Student: The target is an HNH endonuclease, with this sequence: MELPVNYNDTPFSERRAVREEYARIQEGKCSHCGAQLDGAPTAEILSKRINTRLFPENFFKWPVHLHHDHDTGMTIGAVHSTCNAVLWQYHGE

The binder is a nanobody, starting from this sequence: QVQLQESGGGLVQPGGSLRLSCAASGYSIKFFRMNWVRQAPGEGREWVSGIKVVIGETYYADSVKGRFTIARDNVKNTLYLLMDSLKSDDTAVYYCARSFGGFFGRPKYDYWGQGTQVTVSS

Modelled complex:
């Protein structure tokens, strides 16, 4: 699979495969916090306050998200859902 | 086996320039955050510069901003640090390192090179 891809041009049915390939390349680690994707984010991430109006409960339904550049749409990596919210809320990513 | 190998250090006069290289093997740098970190004698480690390689976004410590440039060559799997206008307080061992974590946390470095010495003296 050739990466990165444009998230907005990636059919919903293909996004799992893209996310799984990033996870494999990343050695099972979150590209943001470095903790294992199948476990919790770091304590530093978990200590961050999250605005529940911007990130309602269903945002966190899936524990691993496909992070992408907001401006170009290009995929960056696989991250914890909490790390994705932190990236967006604190860093505009 | 992940390996990072720095080169290009040396002795240079104040105001001089150097280009450091970090050849990576065992993984593609394209999908990772890559960094330069330096350690002066008797000091702790100081982050110098970083790049989110996949999108080419670069970041610099205030002490080097405007003088140093981080770059990469994804084909050669190599990270660079172009250092201009060198000062005596830039004297340090320079390491390249792979990291996780964002700009607003402490990065987690999982692989380090062996370092290359940069000495700036008159």
């Amino acid at each position: 699979m050739e990466l990165p891809v444009n998230y907005n041009d990636t059919p919903f049915s293909e996004r799992r495969a893209v996310r799984e390939e990033y996870a494999r390349i990343q050695e099972g680690k979150c590209s943001h916090c470095g903790a294992q994707l199948d476990g919790a984010p770091t304590a530093e991430i978990l200590s961050k306050r999250i605005n529940t109006r911007l990130f309602p409960e269903n945002f966190f339904k899936w524990p691993v998200h496909l992070h992408h550049d907001h401006d170009t749409g290009m995929t960056i990596g696989a991250v914890h859902s909490t790390c994705n919210a932190v990236l967006w809320q604190y860093h505009g990513e | 086996q992940v390996q990072l190998q720095e080169s290009g250090g040396g002795l240079v006069q104040p105001g001089g320039s150097l280009r450091l290289s970090c050849a990576a093997s065992g993984y593609s740098i394209k999908f990772f955050r890559m960094n330069w970190v330096r350690q002066a004698p008797g000091e702790g480690r100081e982050w110098v510069s970083g790049i989110k390689v996949v999108i080419g976004e670069t970041y610099y410590a205030d002490s080097v901003k405007g003088r140093f440039t981080i770059a990469r060559d994804n084909v050669k799997n190599t990270l660079y640090l172009l250092m201009d206008s060198l000062k005596s307080d830039d004297t340090a061992v320079y390491y390249c390192a792979r990291s996780f974590g964002g700009f607003f946390g402490r990065p987690k470095y999982d692989y380090w090179g062996q370092g290359t010495q940069v000495t700036v003296s008159s």

How does it sit on the target?

Tutor: All the structures and binding outcomes here come from computation, not from measurement. Numbering runs sequentially along each chain, without an antibody scheme.

In CDR1, K30 hydrogen-bonds to the backbone of target L3, F31 rests against target L3, Y22 and I25, and F32 meets target I25 and Q26, both in a helix. In CDR2, K52 forms a salt bridge with target E93, V54 touches target P4 and I76, and I55 also leans on that I76. In CDR3, F100 covers target loop residues K29, C30, S31 and G34, while G101 makes a backbone-to-backbone hydrogen bond with target H32. Binder R98 and D110 pair with target E27 and K29 respectively, though each also lies near a like charge.

Student: What happens with K to Y at position 30, in CDR1?

Tutor: The replacement is predicted to weaken binding. Lysine donates a hydrogen bond to the backbone of target L3, which a rigid aromatic side chain may struggle to reproduce. The mutant cannot be placed reliably, so its contacts are unknown.

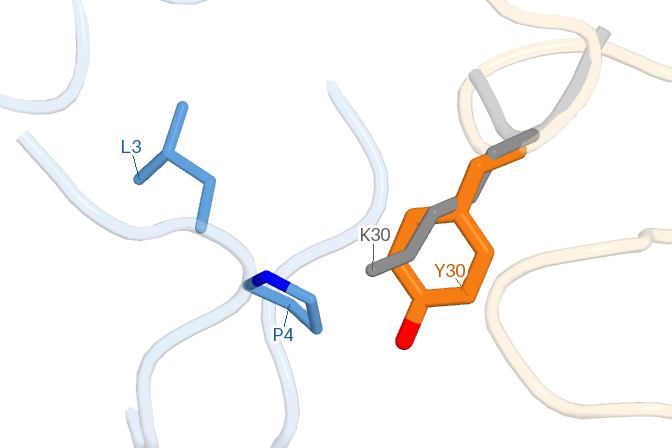
K to Y at position 30 near target L3 and P4, with the old side chain gray, the new one orange and target residues blue. Throughout, dashed lines are the polar contacts of just the one model drawn; only those that persist from model to model count as bonds in the text.

Student: And E to K at position 57, in CDR2?

Tutor: This is predicted to strengthen binding, and the mutant becomes the running best. Glutamate has no steady partner, whereas lysine forms salt bridges with target D69 and D71. Removing a negative charge beside these acids probably helps, and the positive charge may add to that. Binder I55 also reaches target D69, while binder F100 loses its packing against target K29 and binder D110 its salt bridge there.

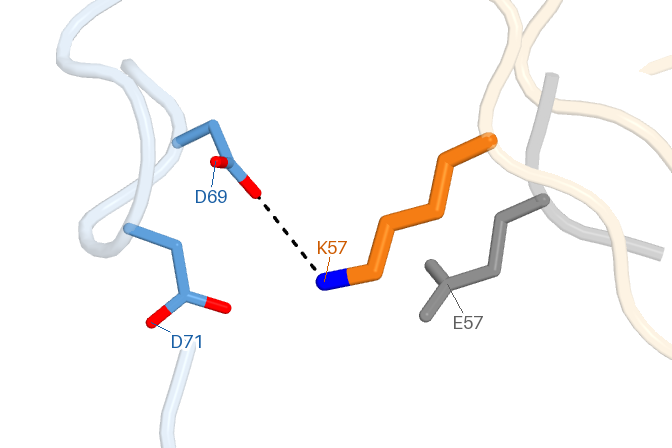
E to K at position 57, with target D69 and D71.

Student: What about G to V at position 101, in CDR3?

Tutor: Predicted binding weakens. Valine lies against target H32, but glycine's backbone hydrogen bond to that residue is gone. A branched side chain may keep the two backbones apart.

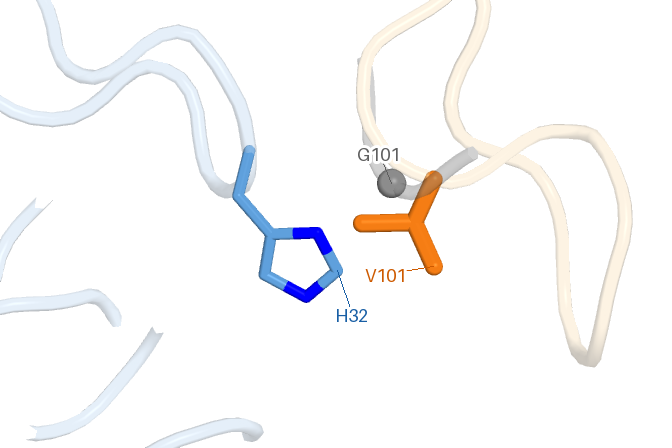
G to V at position 101, beside target H32.

Student: Next door, what does F to H at position 100 do?

Tutor: It is predicted to weaken binding greatly. In the running best, phenylalanine covers target S31, C33 and G34, while the mutant has no dependable placement. Histidine's smaller, more polar ring probably makes a poorer cover for this loop.

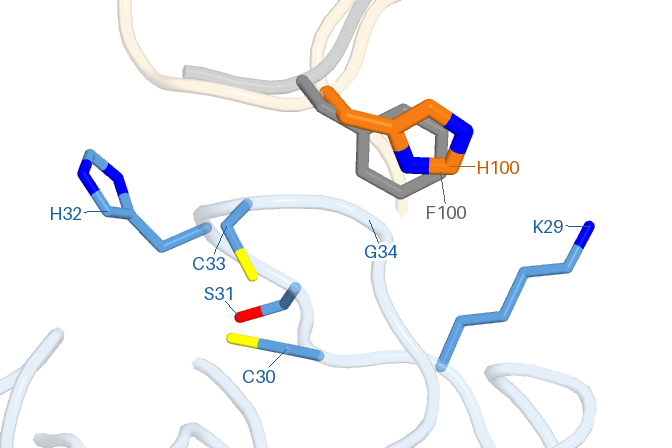
F to H at position 100, with target K29 through G34.

Student: Suppose F to S at position 32, in CDR1, comes with K to W at position 108, in CDR3?

Tutor: Together they are predicted to weaken binding sharply. They remove a ring that now only grazes target I25 and Q26, and a lysine that pairs with target E44. The mutant's position on the target is uncertain, and the two effects cannot be separated.

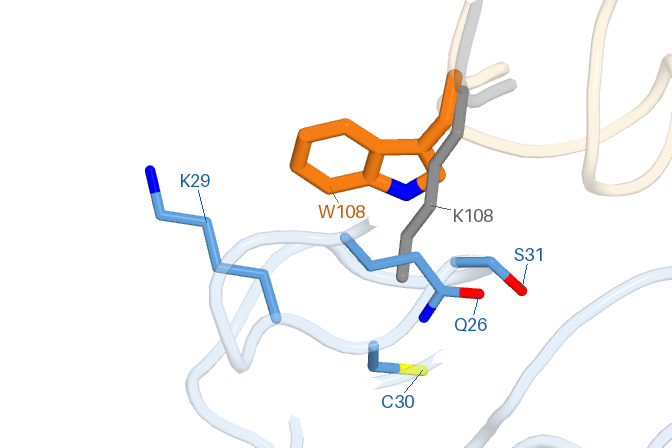
K to W at position 108, with the old binder laid onto the new pose and target Q26, K29, C30 and S31 drawn.

Student: How about F to I at position 31, in CDR1, with K to A at position 108?

Tutor: Modelled binding is far weaker. Isoleucine replaces the ring lying on target L3, Y22 and I25, and alanine cannot form the salt bridge to target E44. Either could matter, and there is no trustworthy arrangement to inspect.

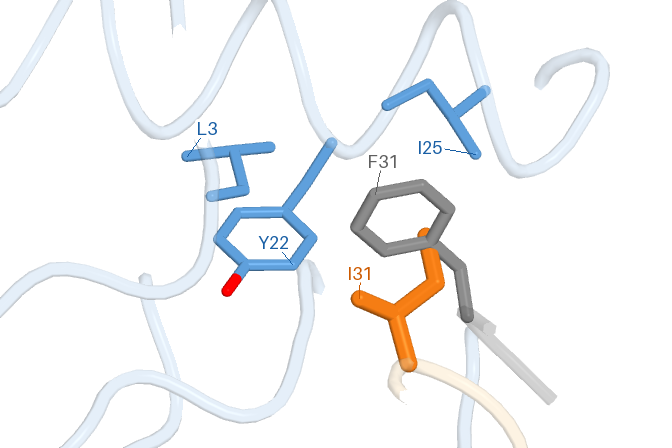
F to I at position 31, with target L3, Y22 and I25.

Student: In CDR2, what comes of I to P at position 55 and K to L at position 57?

Tutor: Predicted binding stays about the same, so neither is kept. Position 55 gives up target D69 and I76, and position 57 loses both salt bridges. The binder shifts: its V53 meets target I76 and its D110 pairs with target K29, while its R33 and V54 let go of target S31 and P4 respectively. The new contacts may compensate, and leucine, like lysine, avoids putting an acid beside the target's aspartates.

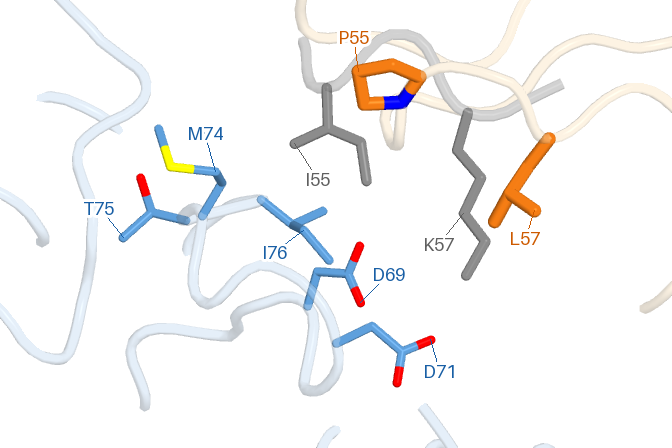
I to P at position 55 and K to L at position 57, with target D69, D71 and I76.

Student: And V to I at position 54, in the same loop?

Tutor: Binding is predicted to strengthen, and I54 joins K57 in the running best. Isoleucine keeps valine's contacts with target P4 and I76 and also reaches target Y22. Its extra carbon plausibly fills a hydrophobic gap while preserving the branch near the backbone.

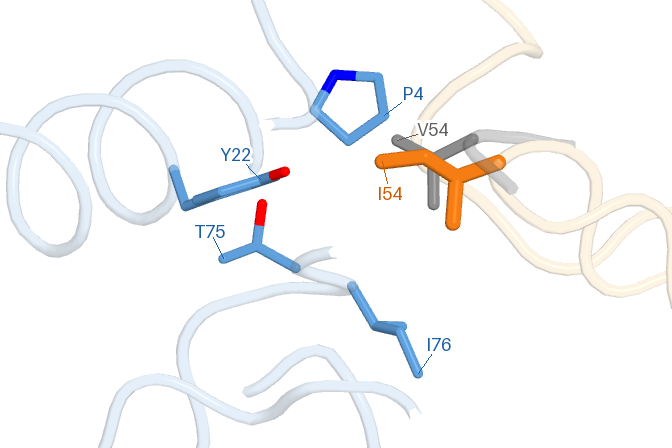
V to I at position 54, among target P4, Y22, T75 and I76.

Student: What does R to F at position 33, in CDR1, do?

Tutor: It makes little difference to predicted binding and is not carried forward. Arginine's hydrogen bond to the backbone of target S31 gives way to glancing contact with target S31 and I76. Binder R98 also no longer sits near the like charge of target K29. That hydrogen bond seems dispensable.

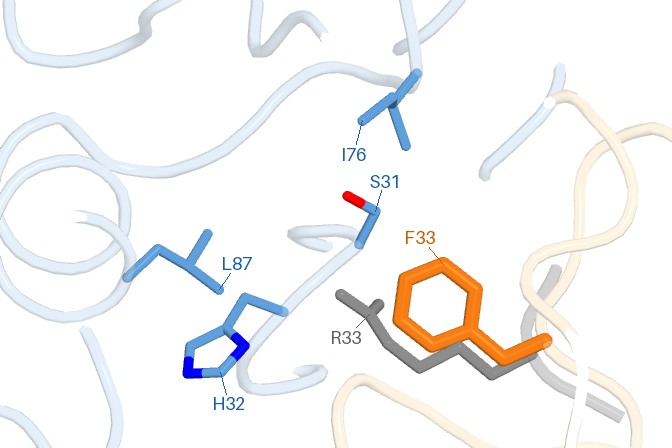
R to F at position 33, with target S31, H32, I76 and L87.

Student: What if we take I to L at position 54?

Tutor: That is predicted to weaken binding greatly. Leucine still touches target P4 and I76 but misses Y22. Elsewhere, binder R33 loses its hydrogen bond, and binder D110 approaches the like charge of target E27. Since leucine and isoleucine are the same size, the location of the branch probably matters.

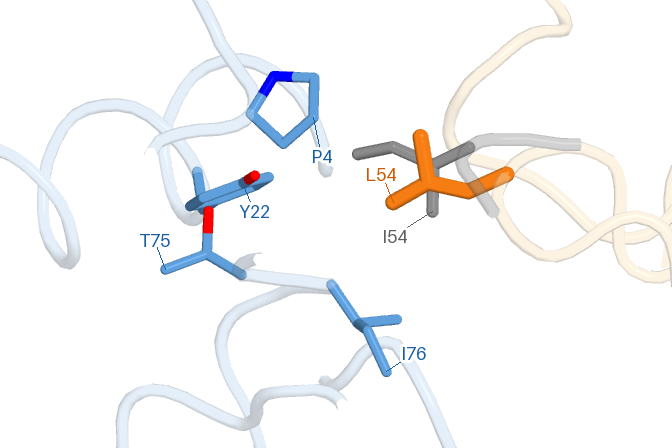
I to L at position 54, among target P4, Y22, T75 and I76.

Student: How do K to I at position 30 and F to Y at position 31 fare together?

Tutor: The prediction is much weaker binding. Both positions lose target L3: isoleucine's side chain cannot donate the hydrogen bond, and tyrosine retains only target Y22 and I25. Releasing that end of the target may be the cost, though neither replacement is isolated here.

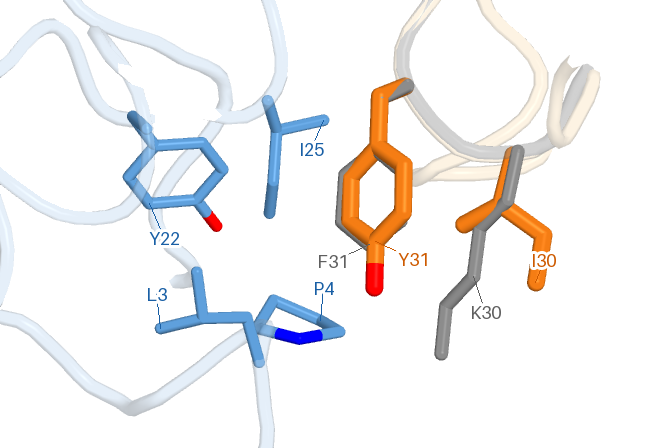
K to I at position 30 and F to Y at position 31, with target L3, P4, Y22 and I25.

Student: And F to L at position 32 with F to Y at position 100?

Tutor: This pair is also predicted to weaken binding substantially. Leucine loses the light touch on target I25 and Q26, while tyrosine trades target S31 for H32, keeping C33 and G34. Binder K57 regains salt bridges to target D69 and D71, which come and go between models, and binder R98 is clear of target K29. These modest changes do not explain so large a drop.

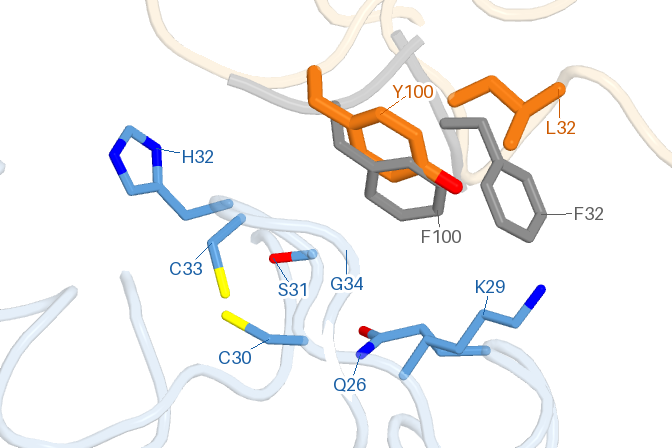
F to Y at position 100 and F to L at position 32, with target Q26 and K29 through G34.

Student: What about F to A at position 32 with P to G at position 107, in CDR3?

Tutor: Computed binding weakens markedly. Alanine loses the faint contact with target I25 and Q26, and neither residue at position 107 has a steady partner, although binder R106 gains a salt bridge to target E44. The ring and the proline may help hold their loops in shape, which contacts alone cannot show.

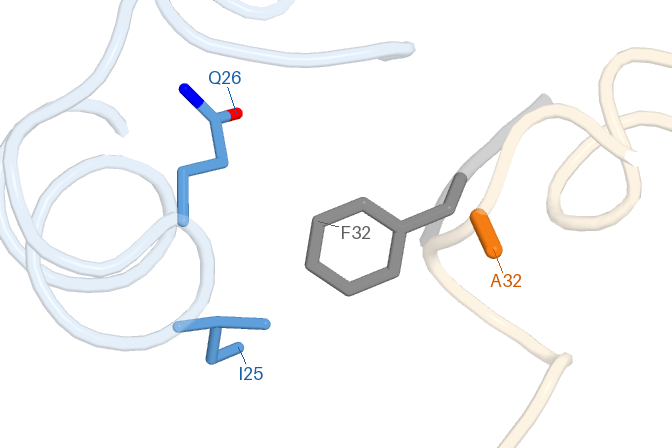
F to A at position 32, beside target I25 and Q26.

Student: Back in CDR1, what follows from R to I at position 33?

Tutor: Predicted binding is essentially unchanged, so the running best keeps arginine. Isoleucine only brushes target S31 instead of hydrogen-bonding to it, while binder F104 gains contact with target L87 and E93. The position appears tolerant.

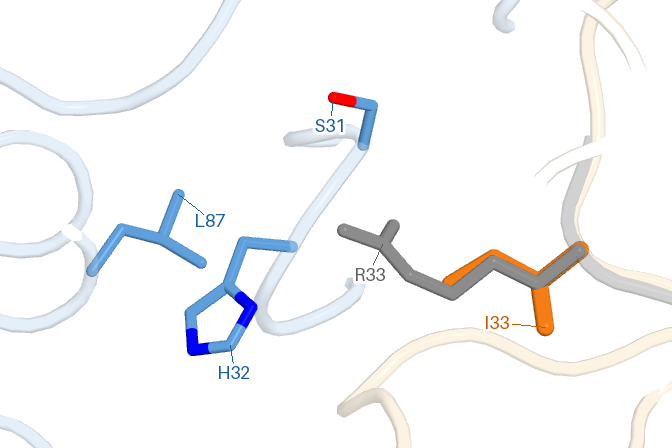
R to I at position 33, with target S31, H32 and L87.

Student: And D to G at position 110, in CDR3?

Tutor: The replacement is predicted to weaken binding. Aspartate makes slight contact with target K29 and glycine makes none, while binder R98 is no longer close to that lysine. Lost charge attraction or a more flexible loop could be responsible.

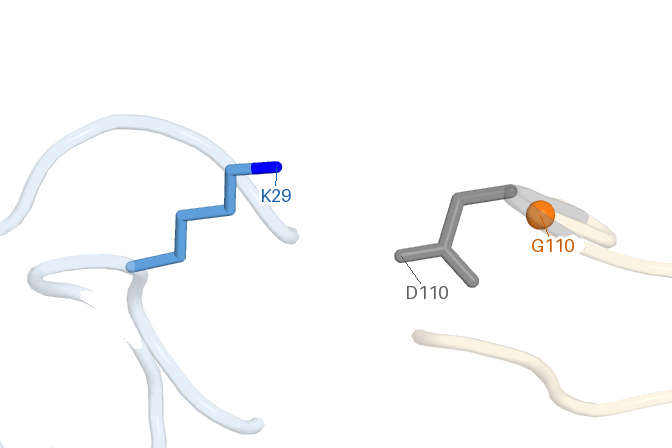
D to G at position 110, near target K29.

Student: What does F to T at position 31 do by itself?

Tutor: It is predicted to weaken binding severely. Threonine keeps target Y22 and I25 but loses L3, which binder I54 now touches instead. A small polar side chain probably cannot cover this hydrophobic patch as phenylalanine does.

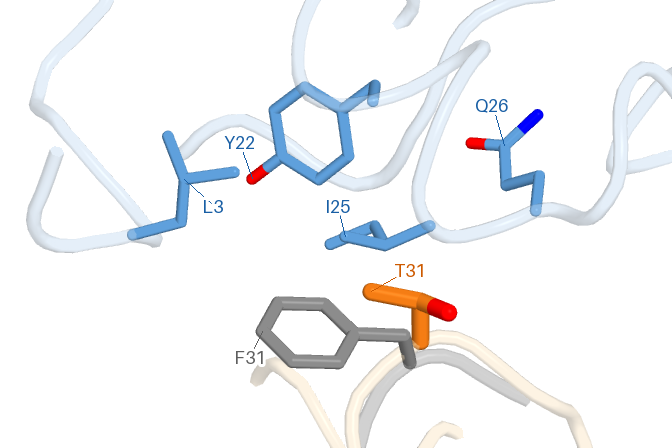
F to T at position 31, with target L3, Y22, I25 and Q26.

Student: How about R to L at position 33 with F to W at position 100?

Tutor: The pair is predicted to strengthen binding, and both enter the running best. Tryptophan keeps target S31 and G34, gives up C33 and adds K29 and C30. Leucine loses arginine's hydrogen bond and has no steady partner, while binder K52 gains contact with target I76. The broader ring is a plausible cause, since other replacements at position 33 are neutral, but this mutant does not isolate it.

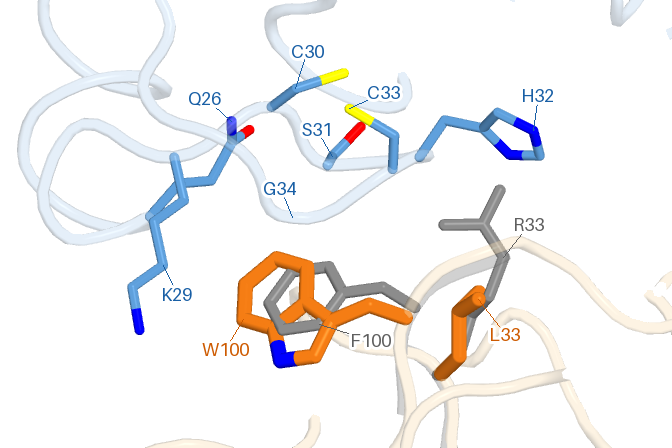
F to W at position 100 and R to L at position 33, with target Q26 and K29 through G34.

Student: What happens with I to L at position 55 and W to F at position 100?

Tutor: Binding is predicted to weaken. Leucine keeps target D69 and I76, while phenylalanine returns to target S31, C33 and G34. Binder K52 loses target I76, and binder K57 loses a salt bridge to its current partner, target E93, although binder R98 pairs with target E27. This fits a preference for tryptophan, but the leucine may contribute.

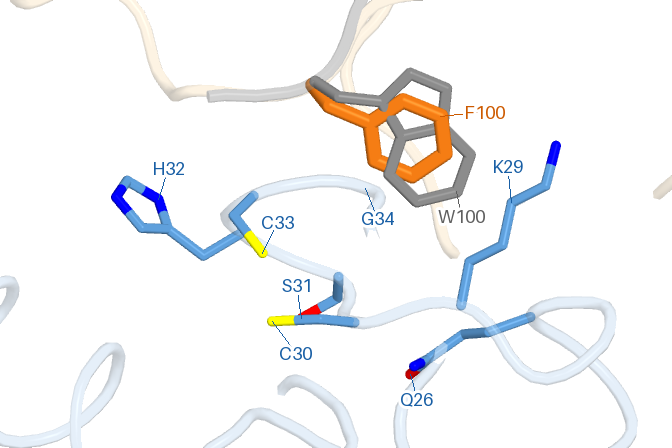
W to F at position 100, with target Q26 and K29 through G34.

Student: And R to I at position 106, in CDR3?

Tutor: Predicted binding holds about level, and the replacement is not kept. Both side chains merely skim target E44, suggesting that this position contributes little.

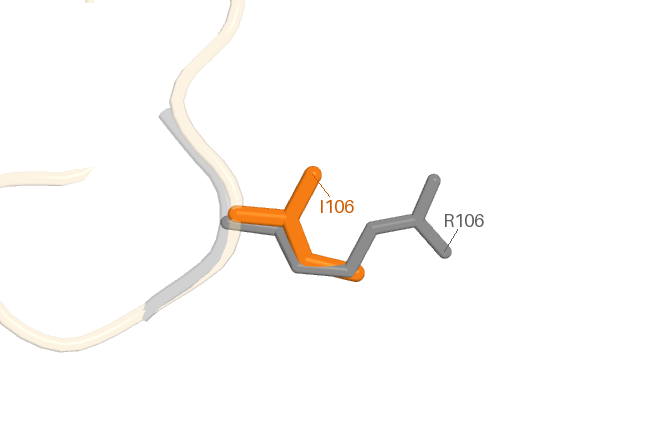
R to I at position 106, with no target residue close enough to draw.

Student: Which design comes out best overall?

Tutor: The one carrying L33, I54, K57 and W100, which has a confidently modelled interface and is predicted to bind far more strongly than the start: QVQLQESGGGLVQPGGSLRLSCAASGYSIKFFLMNWVRQAPGEGREWVSGIKVIIGKTYYADSVKGRFTIARDNVKNTLYLLMDSLKSDDTAVYYCARSWGGFFGRPKYDYWGQGTQVTVSS

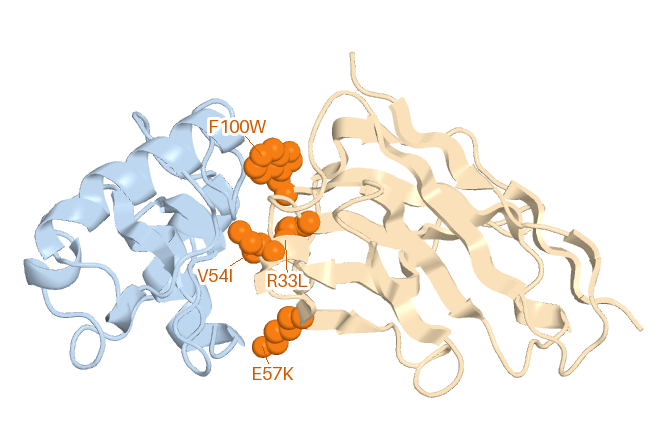
The whole final complex, with the target pale blue, the binder pale orange and side chains that differ from the start as orange spheres.

Student: So what does this target want from a binder?

Tutor: The predictions favor closely fitted hydrophobic side chains: phenylalanine at position 31 across target L3, Y22 and I25, isoleucine at 54 among target P4, Y22 and I76, and a large aromatic at 100, apparently best as tryptophan, over the target loop from K29 to G34. Binder I55 adds packing against target D69 and I76, and binder F104 against target H91 and E93.

Around these, they favor lysine at 30 and glycine at 101 for hydrogen bonds to the target's backbone, and lysine over glutamate at 57. In the final model, binder K52, K57 and Y59 all engage target E93.

Positions 33 and 106 tolerate the hydrophobic replacements tried. The predictions argue against tyrosine at 30, threonine at 31, leucine at 54, histidine at 100, valine at 101 and glycine at 110. They also favor keeping binder F32, with the caution that it is only ever replaced alongside another residue.